# Side-chain recognition between a minibinder and a cupin barrel

The target is a Cupin 2 conserved barrel domain-containing protein, or possibly one domain of it.

Target sequence: MQTVEVRTDIPQFLPVAGHHVPAPFYLTADMFGGLPFQLAGGSIDHLVGKPVADPHRHEVAEIYFLVSPNPGGAKIDVTVEGERHELSSPAMLHVPAGAEHQFLTKEAEPGSYCFGILLGDKA

Starting binder, 64 residues: NIIRALAIIFAFIERIVKPTFTPKQLRMAKEEYKKAVKKYLGEEDSEEVERELEEEIERAIREQ

Co-folded model of the target and the binder:
């Protein structure tokens, strides 16, 4: 049986390049003896029209994971290297390491979430 | 093992959204996640990666 560990000190709000406020992280690379990824994000139904960050880059790739209770219930724009990508839930977008990007919520019903999965131990 | 790590991410997200999502919505989200993982690993056509990821996701959900 694997060892069980419970963490209740989440989300951890950490500074991220370009972000206007610290970002909520639910998984960080130092948790559970070390993880090869980090997970940030959360509910977006209060963020319509409100960018959370200026255009920015990460040293690692990132996957956005957009979900909502109903298909099409959440819509975001992700600009990657100046090119706008319109996503409607459910959707994922892979942002390559080093690519400049910015996330903007366009529509979000209650229960809409967008998570950023950072594929490495850096933000 | 990176596949196990990515399965843990899905299990965590599933737990957060489960109170408001139907089983159909969760299945749709899982399928999109599996596609993204295969693309990230560069193995878009790999039945082996898909099978392993599904098994690890189910294990991670069960162990919540």
């Amino acid at each position: 049986m694997q060892t069980v560990e419970v963490r209740t000190d989440i989300p951890q709000f950490l500074p991220v390049a370009g972000h206007h406020v610290p970002a909520p992280f639910y998984l960080t690379a130092d948790m559970f003896g070390g993880l090869p990824f980090q997970l940030a994000g959360g509910s977006i139904d209060h963020l319509v029209g409100k960018p959370v960050a200026d255009p920015h880059r990460h040293e690692v790739a990132e996957i956005y994971f957009l979900v909502s209770p109903n298909p099409g219930g959440a819509k975001i724009d992700v600009t990657v290297e100046g090119e706008r990508h319109e996503l409607s839930s459910p959707a994922m977008l892979h942002v390559p390491a080093g690519a400049e990007h910015q996330f903007l919520t366009k529509e979000a019903e209650p229960g809409s979430y967008c998570f950023g999965i950072l594929l490495g131990d850096k933000a | 093992n990176i596949i196990r790590a990515l399965a843990i991410i899905f299990a965590f997200i599933e737990r957060i959204v489960k109170p408001t999502f139907t089983p159909k919505q969760l299945r749709m989200a899982k399928e999109e996640y599996k596609k993204a993982v295969k693309k990230y690993l560069g193995e878009e056509d790999s039945e082996e990666v898909e099978r392993e990821l599904e098994e690890e996701i189910e294990r991670a959900i069960r162990e919540q």

The site spans target strands bearing Leu39, Ile63, Phe65, Val67, Met92, Phe115 and Ile117, and loops bearing Phe37, Pro69 and Pro90. The binder meets it with two helices and their connecting loop.

Each step edits the binder in the best design so far and is judged against that design. All structures and effects here are computed predictions, not measurements, and real binding may differ.

## Step 1: Positions 9 and 21

Isoleucine 9 changes to aspartate and phenylalanine 21 to methionine. Ile9, in the first helix, rests against target Phe37, Leu39 and Ile117; Phe21, in the loop, meets target Val67, Ser68 and Pro69.

The pair makes predicted binding weaker and is dropped. The variant cannot be placed reliably, but burying a charge among nonpolar side chains is a plausible cost.

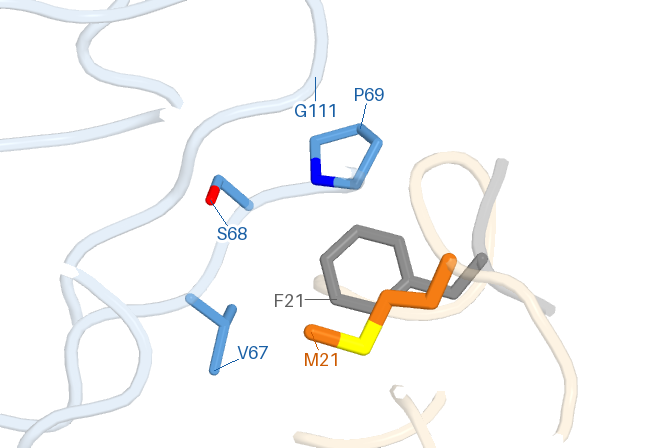
Phenylalanine 21 (gray) to methionine (orange), overlaid on the earlier pose near target Val67, Ser68 and Pro69 (blue). These views use one predicted model apiece and draw its polar contacts as dashes; the text goes by what most predictions agree on, which may be fewer bonds.

## Step 2: Position 36

Alanine 36, touching target Met92 from the second helix, changes to tryptophan.

The computed call is worse, so alanine stays. No dependable complex emerges; the indole ring probably needs more room than exists here.

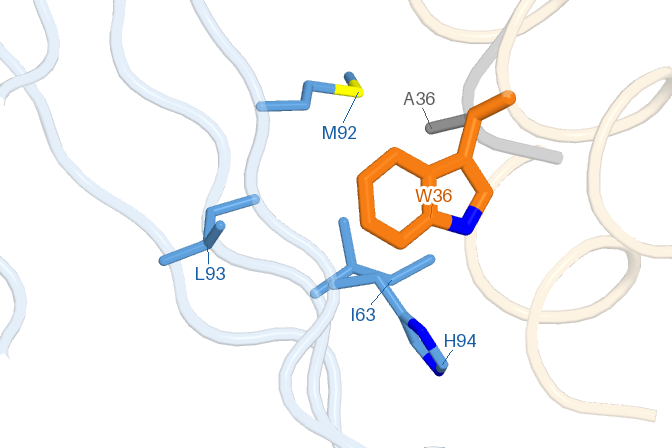
Alanine 36 to tryptophan, overlaid on the earlier pose near target Ile63, Met92 and His94.

## Step 3: Positions 5 and 17

In the first helix, alanine 5 changes to isoleucine and valine 17 to proline. Ala5 touches target Pro36 and Phe37, and Val17 touches target Tyr113.

The prediction: a worse binder, which is set aside. Its position is uncertain. Proline lacks a backbone amide hydrogen and may distort the helix, though either edit could be responsible.

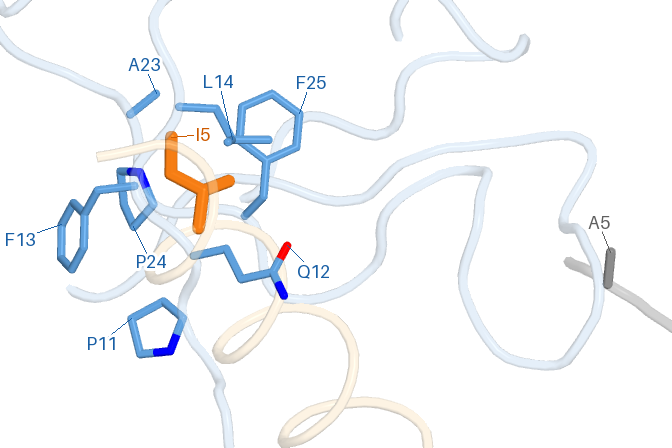
Alanine 5 to isoleucine, overlaid on the earlier pose, with target Phe13, Leu14 and Phe25.

## Step 4: Positions 12 and 13

Phenylalanine 12 changes to methionine and isoleucine 13 to glutamate. From the first helix, Phe12 contacts target Ile10, Tyr26 and Leu39, and Ile13 contacts target Leu39, Phe65 and Phe115.

These edits are expected to weaken binding, and neither is kept. The binding geometry is unresolved, but glutamate would likely shed water without finding a polar partner.

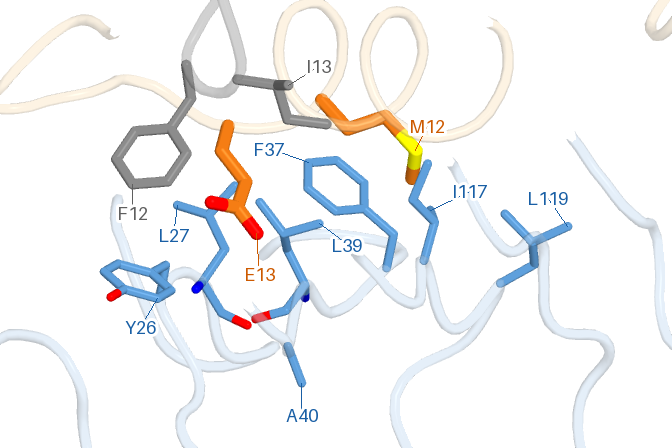
Phenylalanine 12 to methionine and isoleucine 13 to glutamate, overlaid on the earlier pose near target Tyr26 and Leu39.

## Step 5: Positions 9 and 25

Isoleucine 9 and glutamine 25 both change to valine. Ile9 lies against target Phe37, Leu39 and Ile117. Gln25, in the second helix, touches target Pro69 and hydrogen-bonds to its backbone.

The computed call is far better, and this becomes the best design so far. Val9 keeps the same partners, Val25 meets target Pro69 without the hydrogen bond, and binder Val17 gains target Phe115. A compact nonpolar group may suit the proline ring, but the edits' contributions cannot be separated.

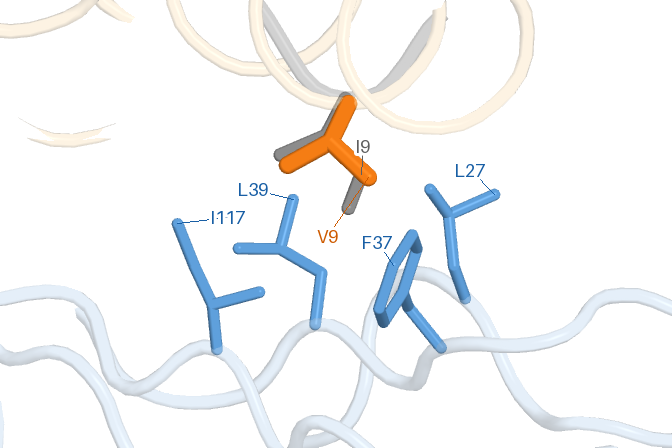
Isoleucine 9 to valine, with target Phe37, Leu39 and Ile117.

## Step 6: Position 36

Alanine 36, against target Met92, changes to glycine.

The prediction: a better binder, so glycine is carried forward. Gly36 only grazes target Met92, while binder Glu32 gains target Ala91. Removing the methyl may let the helix settle closer, consistent with tryptophan's poor showing.

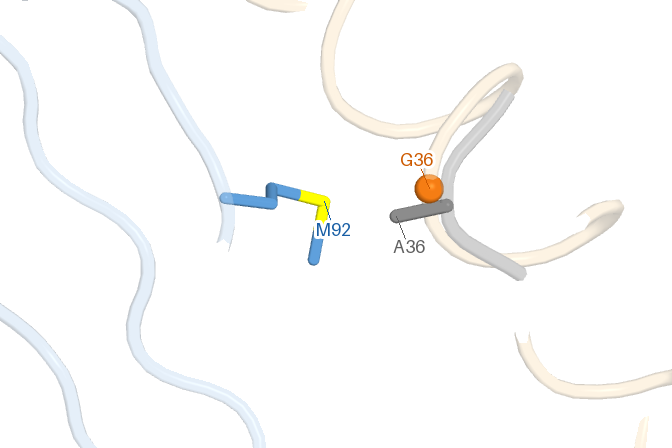
Alanine 36 to glycine, with target Met92.

## Step 7: Position 21

Phenylalanine 21, against target Val67, Ser68 and Pro69, changes to tryptophan.

The edit makes modelled binding far weaker and is discarded. Trp21 keeps those partners and hydrogen-bonds to the backbone of target Gly111, but binder Val9 loses target Leu39. The larger ring may shift the binder at a cost the new bond cannot repay.

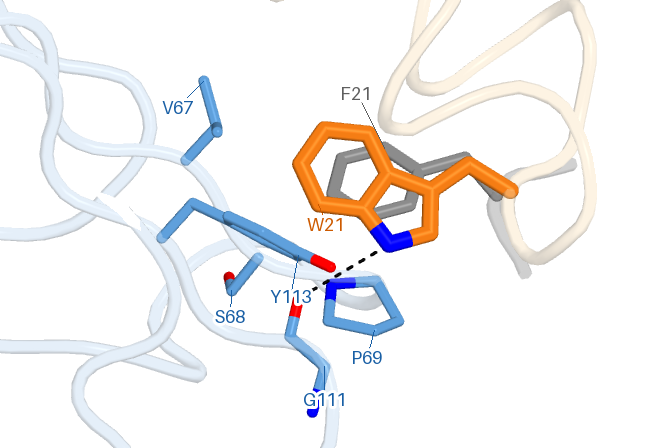
Phenylalanine 21 to tryptophan, with target Val67, Pro69 and Gly111.

## Step 8: Positions 9 and 13

Valine 9 changes to leucine and isoleucine 13 to methionine. Both old residues touch target Leu39; Val9 also meets target Phe37 and Ile117, and Ile13 target Phe65 and Phe115.

The computed call is far worse, and both edits are dropped. Neither new residue reaches target Leu39, and Leu9 also loses target Phe37. Binder Tyr33 loses target Ile117, although binder Val25 and Met28 gain target Pro71 and Pro90, respectively. Side chains branched next to the backbone, at the beta carbon, seem to fit this patch better.

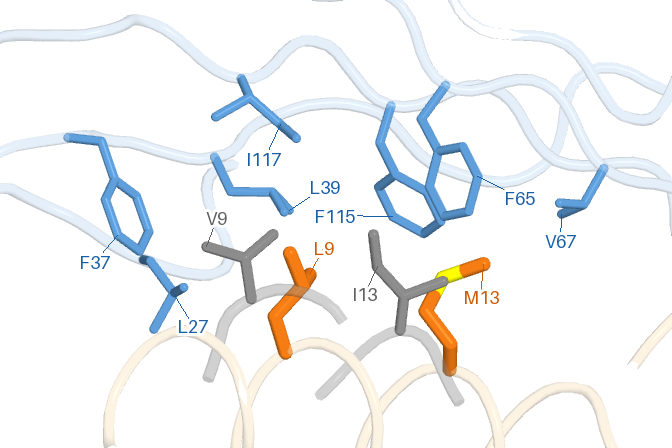
Valine 9 to leucine and isoleucine 13 to methionine, with target Phe37, Leu39 and Phe65.

## Step 9: Positions 5 and 9

Alanine 5, beside target Pro36 and Phe37, changes to tyrosine. Valine 9, against target Phe37, Leu39 and Ile117, returns to isoleucine.

The prediction: a better binder, now the best design so far. Both positions keep their partners, and binder Phe12 gains target Thr8. Either larger side chain may cover the same surface more fully.

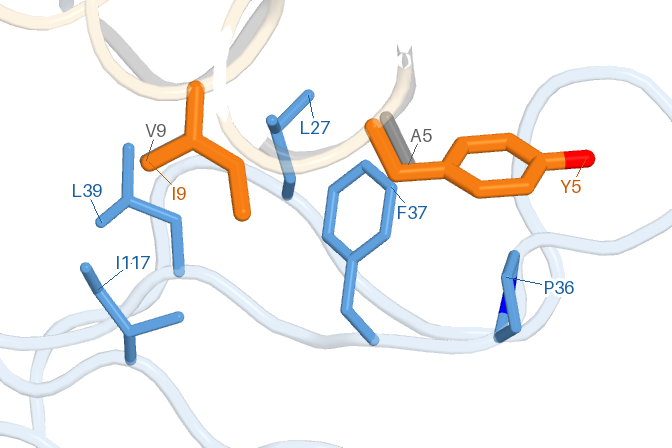
Alanine 5 to tyrosine and valine 9 to isoleucine, with target Pro36, Phe37 and Leu39.

## Step 10: Position 29

Alanine 29, in the second helix, changes to phenylalanine. The alanine just brushes target Phe65, Val67 and Pro90.

The edit makes predicted binding far weaker, so alanine stays. Phe29 contacts target Val67, Ser68 and Pro90, but binder Phe12 loses target Thr8. The ring may act as a wedge.

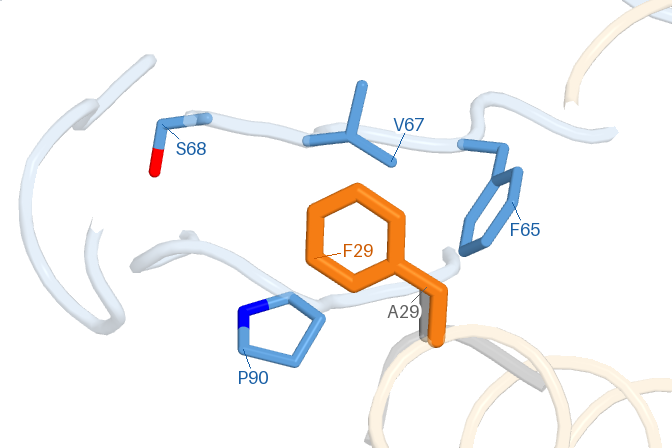
Alanine 29 to phenylalanine, with target Phe65, Val67, Ser68 and Pro90.

## Step 11: Positions 5 and 6

Tyrosine 5 changes to valine and neighboring leucine 6 to methionine. Tyr5 covers target Pro36 and Phe37, while Leu6 skims target Ile117 and Leu119.

The computed call is little difference, and the best design so far stands. Val5 retains only target Phe37, Met6 lightly meets target Ile63, Ile117 and Leu119, and binder Ile9 loses target Leu39. The contacts do not explain why these losses are tolerated.

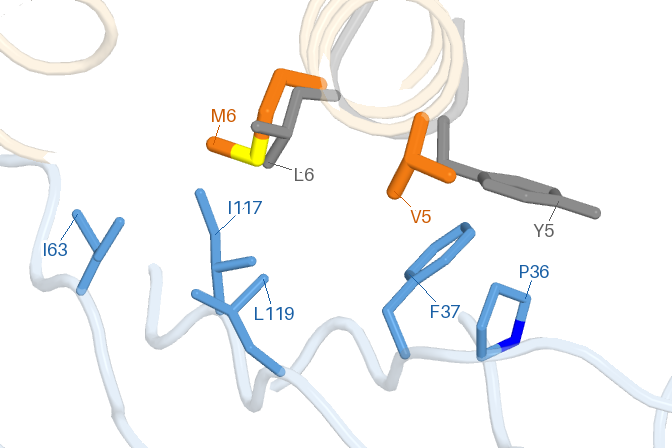
Tyrosine 5 to valine and leucine 6 to methionine, with target Pro36, Phe37 and Leu119.

## Step 12: Position 6

Leucine 6, in light contact with target Ile117 and Leu119, changes to valine.

The prediction: a worse binder, so leucine remains. Val6 makes no consistent target contact, and binder Phe12 loses target Thr8. Valine is probably too short for a gap that leucine and methionine can span.

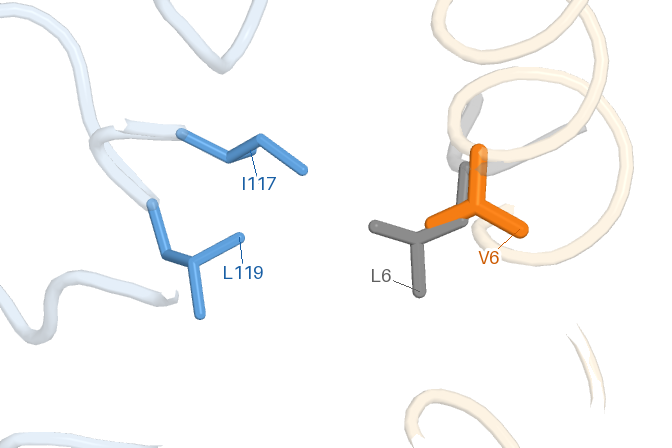
Leucine 6 to valine, with target Ile117 and Leu119.

## Step 13: Position 29

Alanine 29, just within reach of target Phe65, Val67 and Pro90, changes to glutamate.

The computed call is far worse, and the edit is dropped. No trustworthy placement results. As with phenylalanine, crowding is plausible, here perhaps compounded by a buried charge.

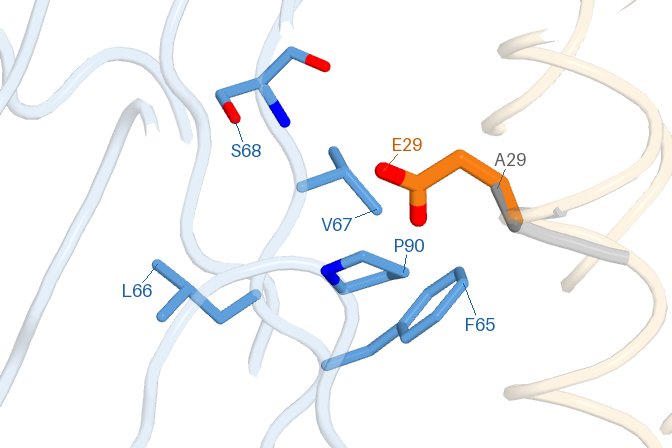
Alanine 29 to glutamate, overlaid on the earlier pose near target Phe65, Val67 and Pro90.

## Step 14: Positions 15 and 40

Arginine 15 changes to phenylalanine and tyrosine 40 to isoleucine. Arg15, in the first helix, sits near the similarly charged target Arg7. Tyr40, in the second, lies against target Ile63, His94 and Leu119.

Together they make expected binding far weaker, and neither is kept. The arrangement of the complex is uncertain. Losing tyrosine's broad ring may outweigh any relief of repulsion, but neither edit is tested alone.

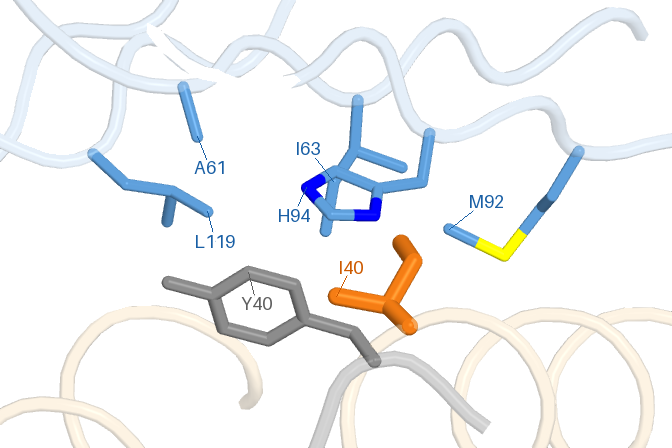
Tyrosine 40 to isoleucine, overlaid on the earlier pose near target Ile63, His94 and Leu119.

## Step 15: Positions 13 and 25

Isoleucine 13, against target Leu39, Phe65 and Phe115, changes to methionine. Valine 25, against target Pro69, changes to leucine.

The prediction: a far worse binder, which is set aside. Its contacts cannot be read reliably. Methionine 13 also appears in step 8, which suggests, without proving, that isoleucine's shape matters.

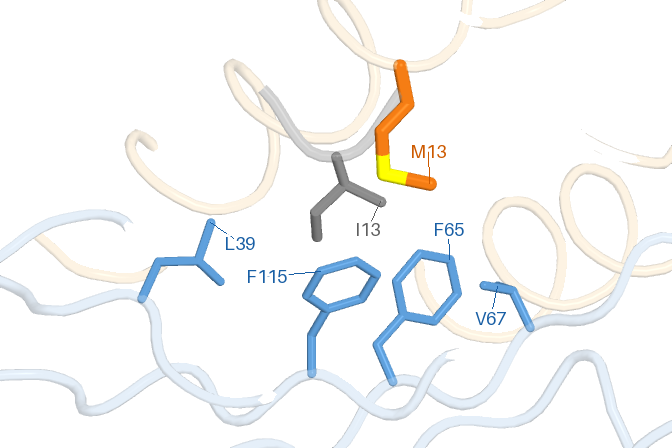
Isoleucine 13 to methionine, overlaid on the earlier pose near target Leu39, Phe65 and Phe115.

## Step 16: Positions 21 and 32

Phenylalanine 21, against target Val67, Ser68 and Pro69, changes to glutamine. Glutamate 32, touching target Pro90 and Ala91 from the second helix, changes to alanine.

The computed call is far worse, and both edits are discarded. Gln21 hydrogen-bonds to the backbone of target Gly111 but loses target Val67. Ala32 loses target Ala91, and binder Phe12 loses target Thr8, while binder Val17 and Thr20 gain target Val67 and Gly111, respectively. As in step 7, a hydrogen bond seems a poor substitute for phenylalanine's fit, though Ala32 may share the blame.

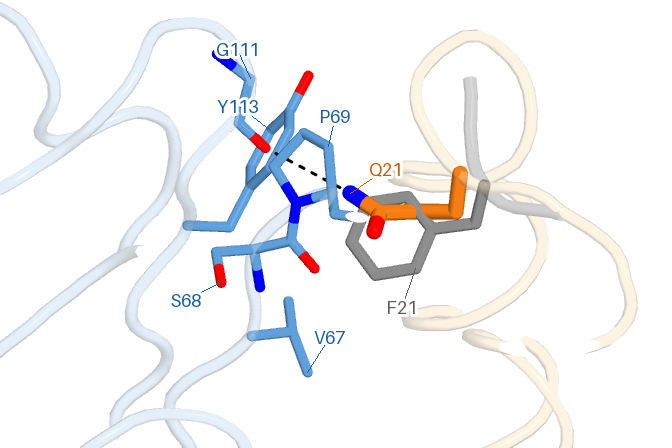
Phenylalanine 21 to glutamine, with target Val67, Pro69 and Gly111.

## What the target wants from a binder

The best design overall comes from step 9 and is predicted, with a confidently modelled interface, to bind far better than the start. Its net edits are alanine 5 to tyrosine, glutamine 25 to valine and alanine 36 to glycine.

Final sequence: NIIRYLAIIFAFIERIVKPTFTPKVLRMAKEEYKKGVKKYLGEEDSEEVERELEEEIERAIREQ

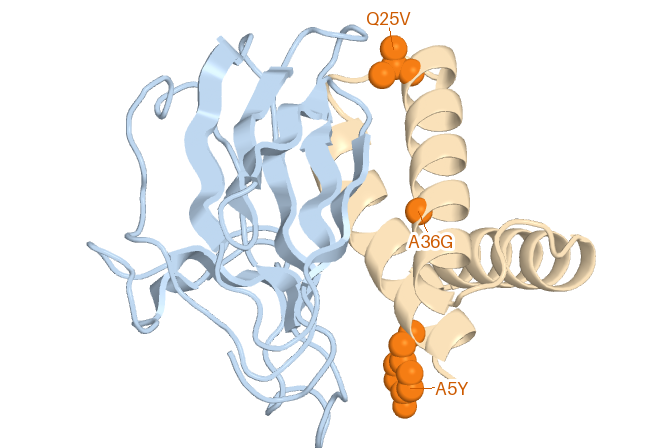
The final complex, with the target pale blue, the binder pale orange and side chains that differ from the start as orange spheres.

The predictions favor a closely fitted nonpolar face. On the binder's first helix, Ile9, Phe10, Phe12, Ile13, Ile16 and Val17 cover the target's strands. Beta-branched residues appear preferred at 9 and 13, position 6 benefits from leucine's reach, and position 5 seems more permissive.

In the binder's loop, phenylalanine is favored at 21. Along the second helix, Met28, Glu32 and Tyr33 add contact, and the favored pattern is valine at 25, alanine at 29, glycine at 36 and tyrosine at 40. The preferences at 5, 9, 13, 25 and 40 rest on paired edits and are less certain.

The predictions argue against charge at binder positions 9, 13 and 29, bulk at 29 and 36, proline within the first helix, and trading a snug nonpolar fit for an extra hydrogen bond.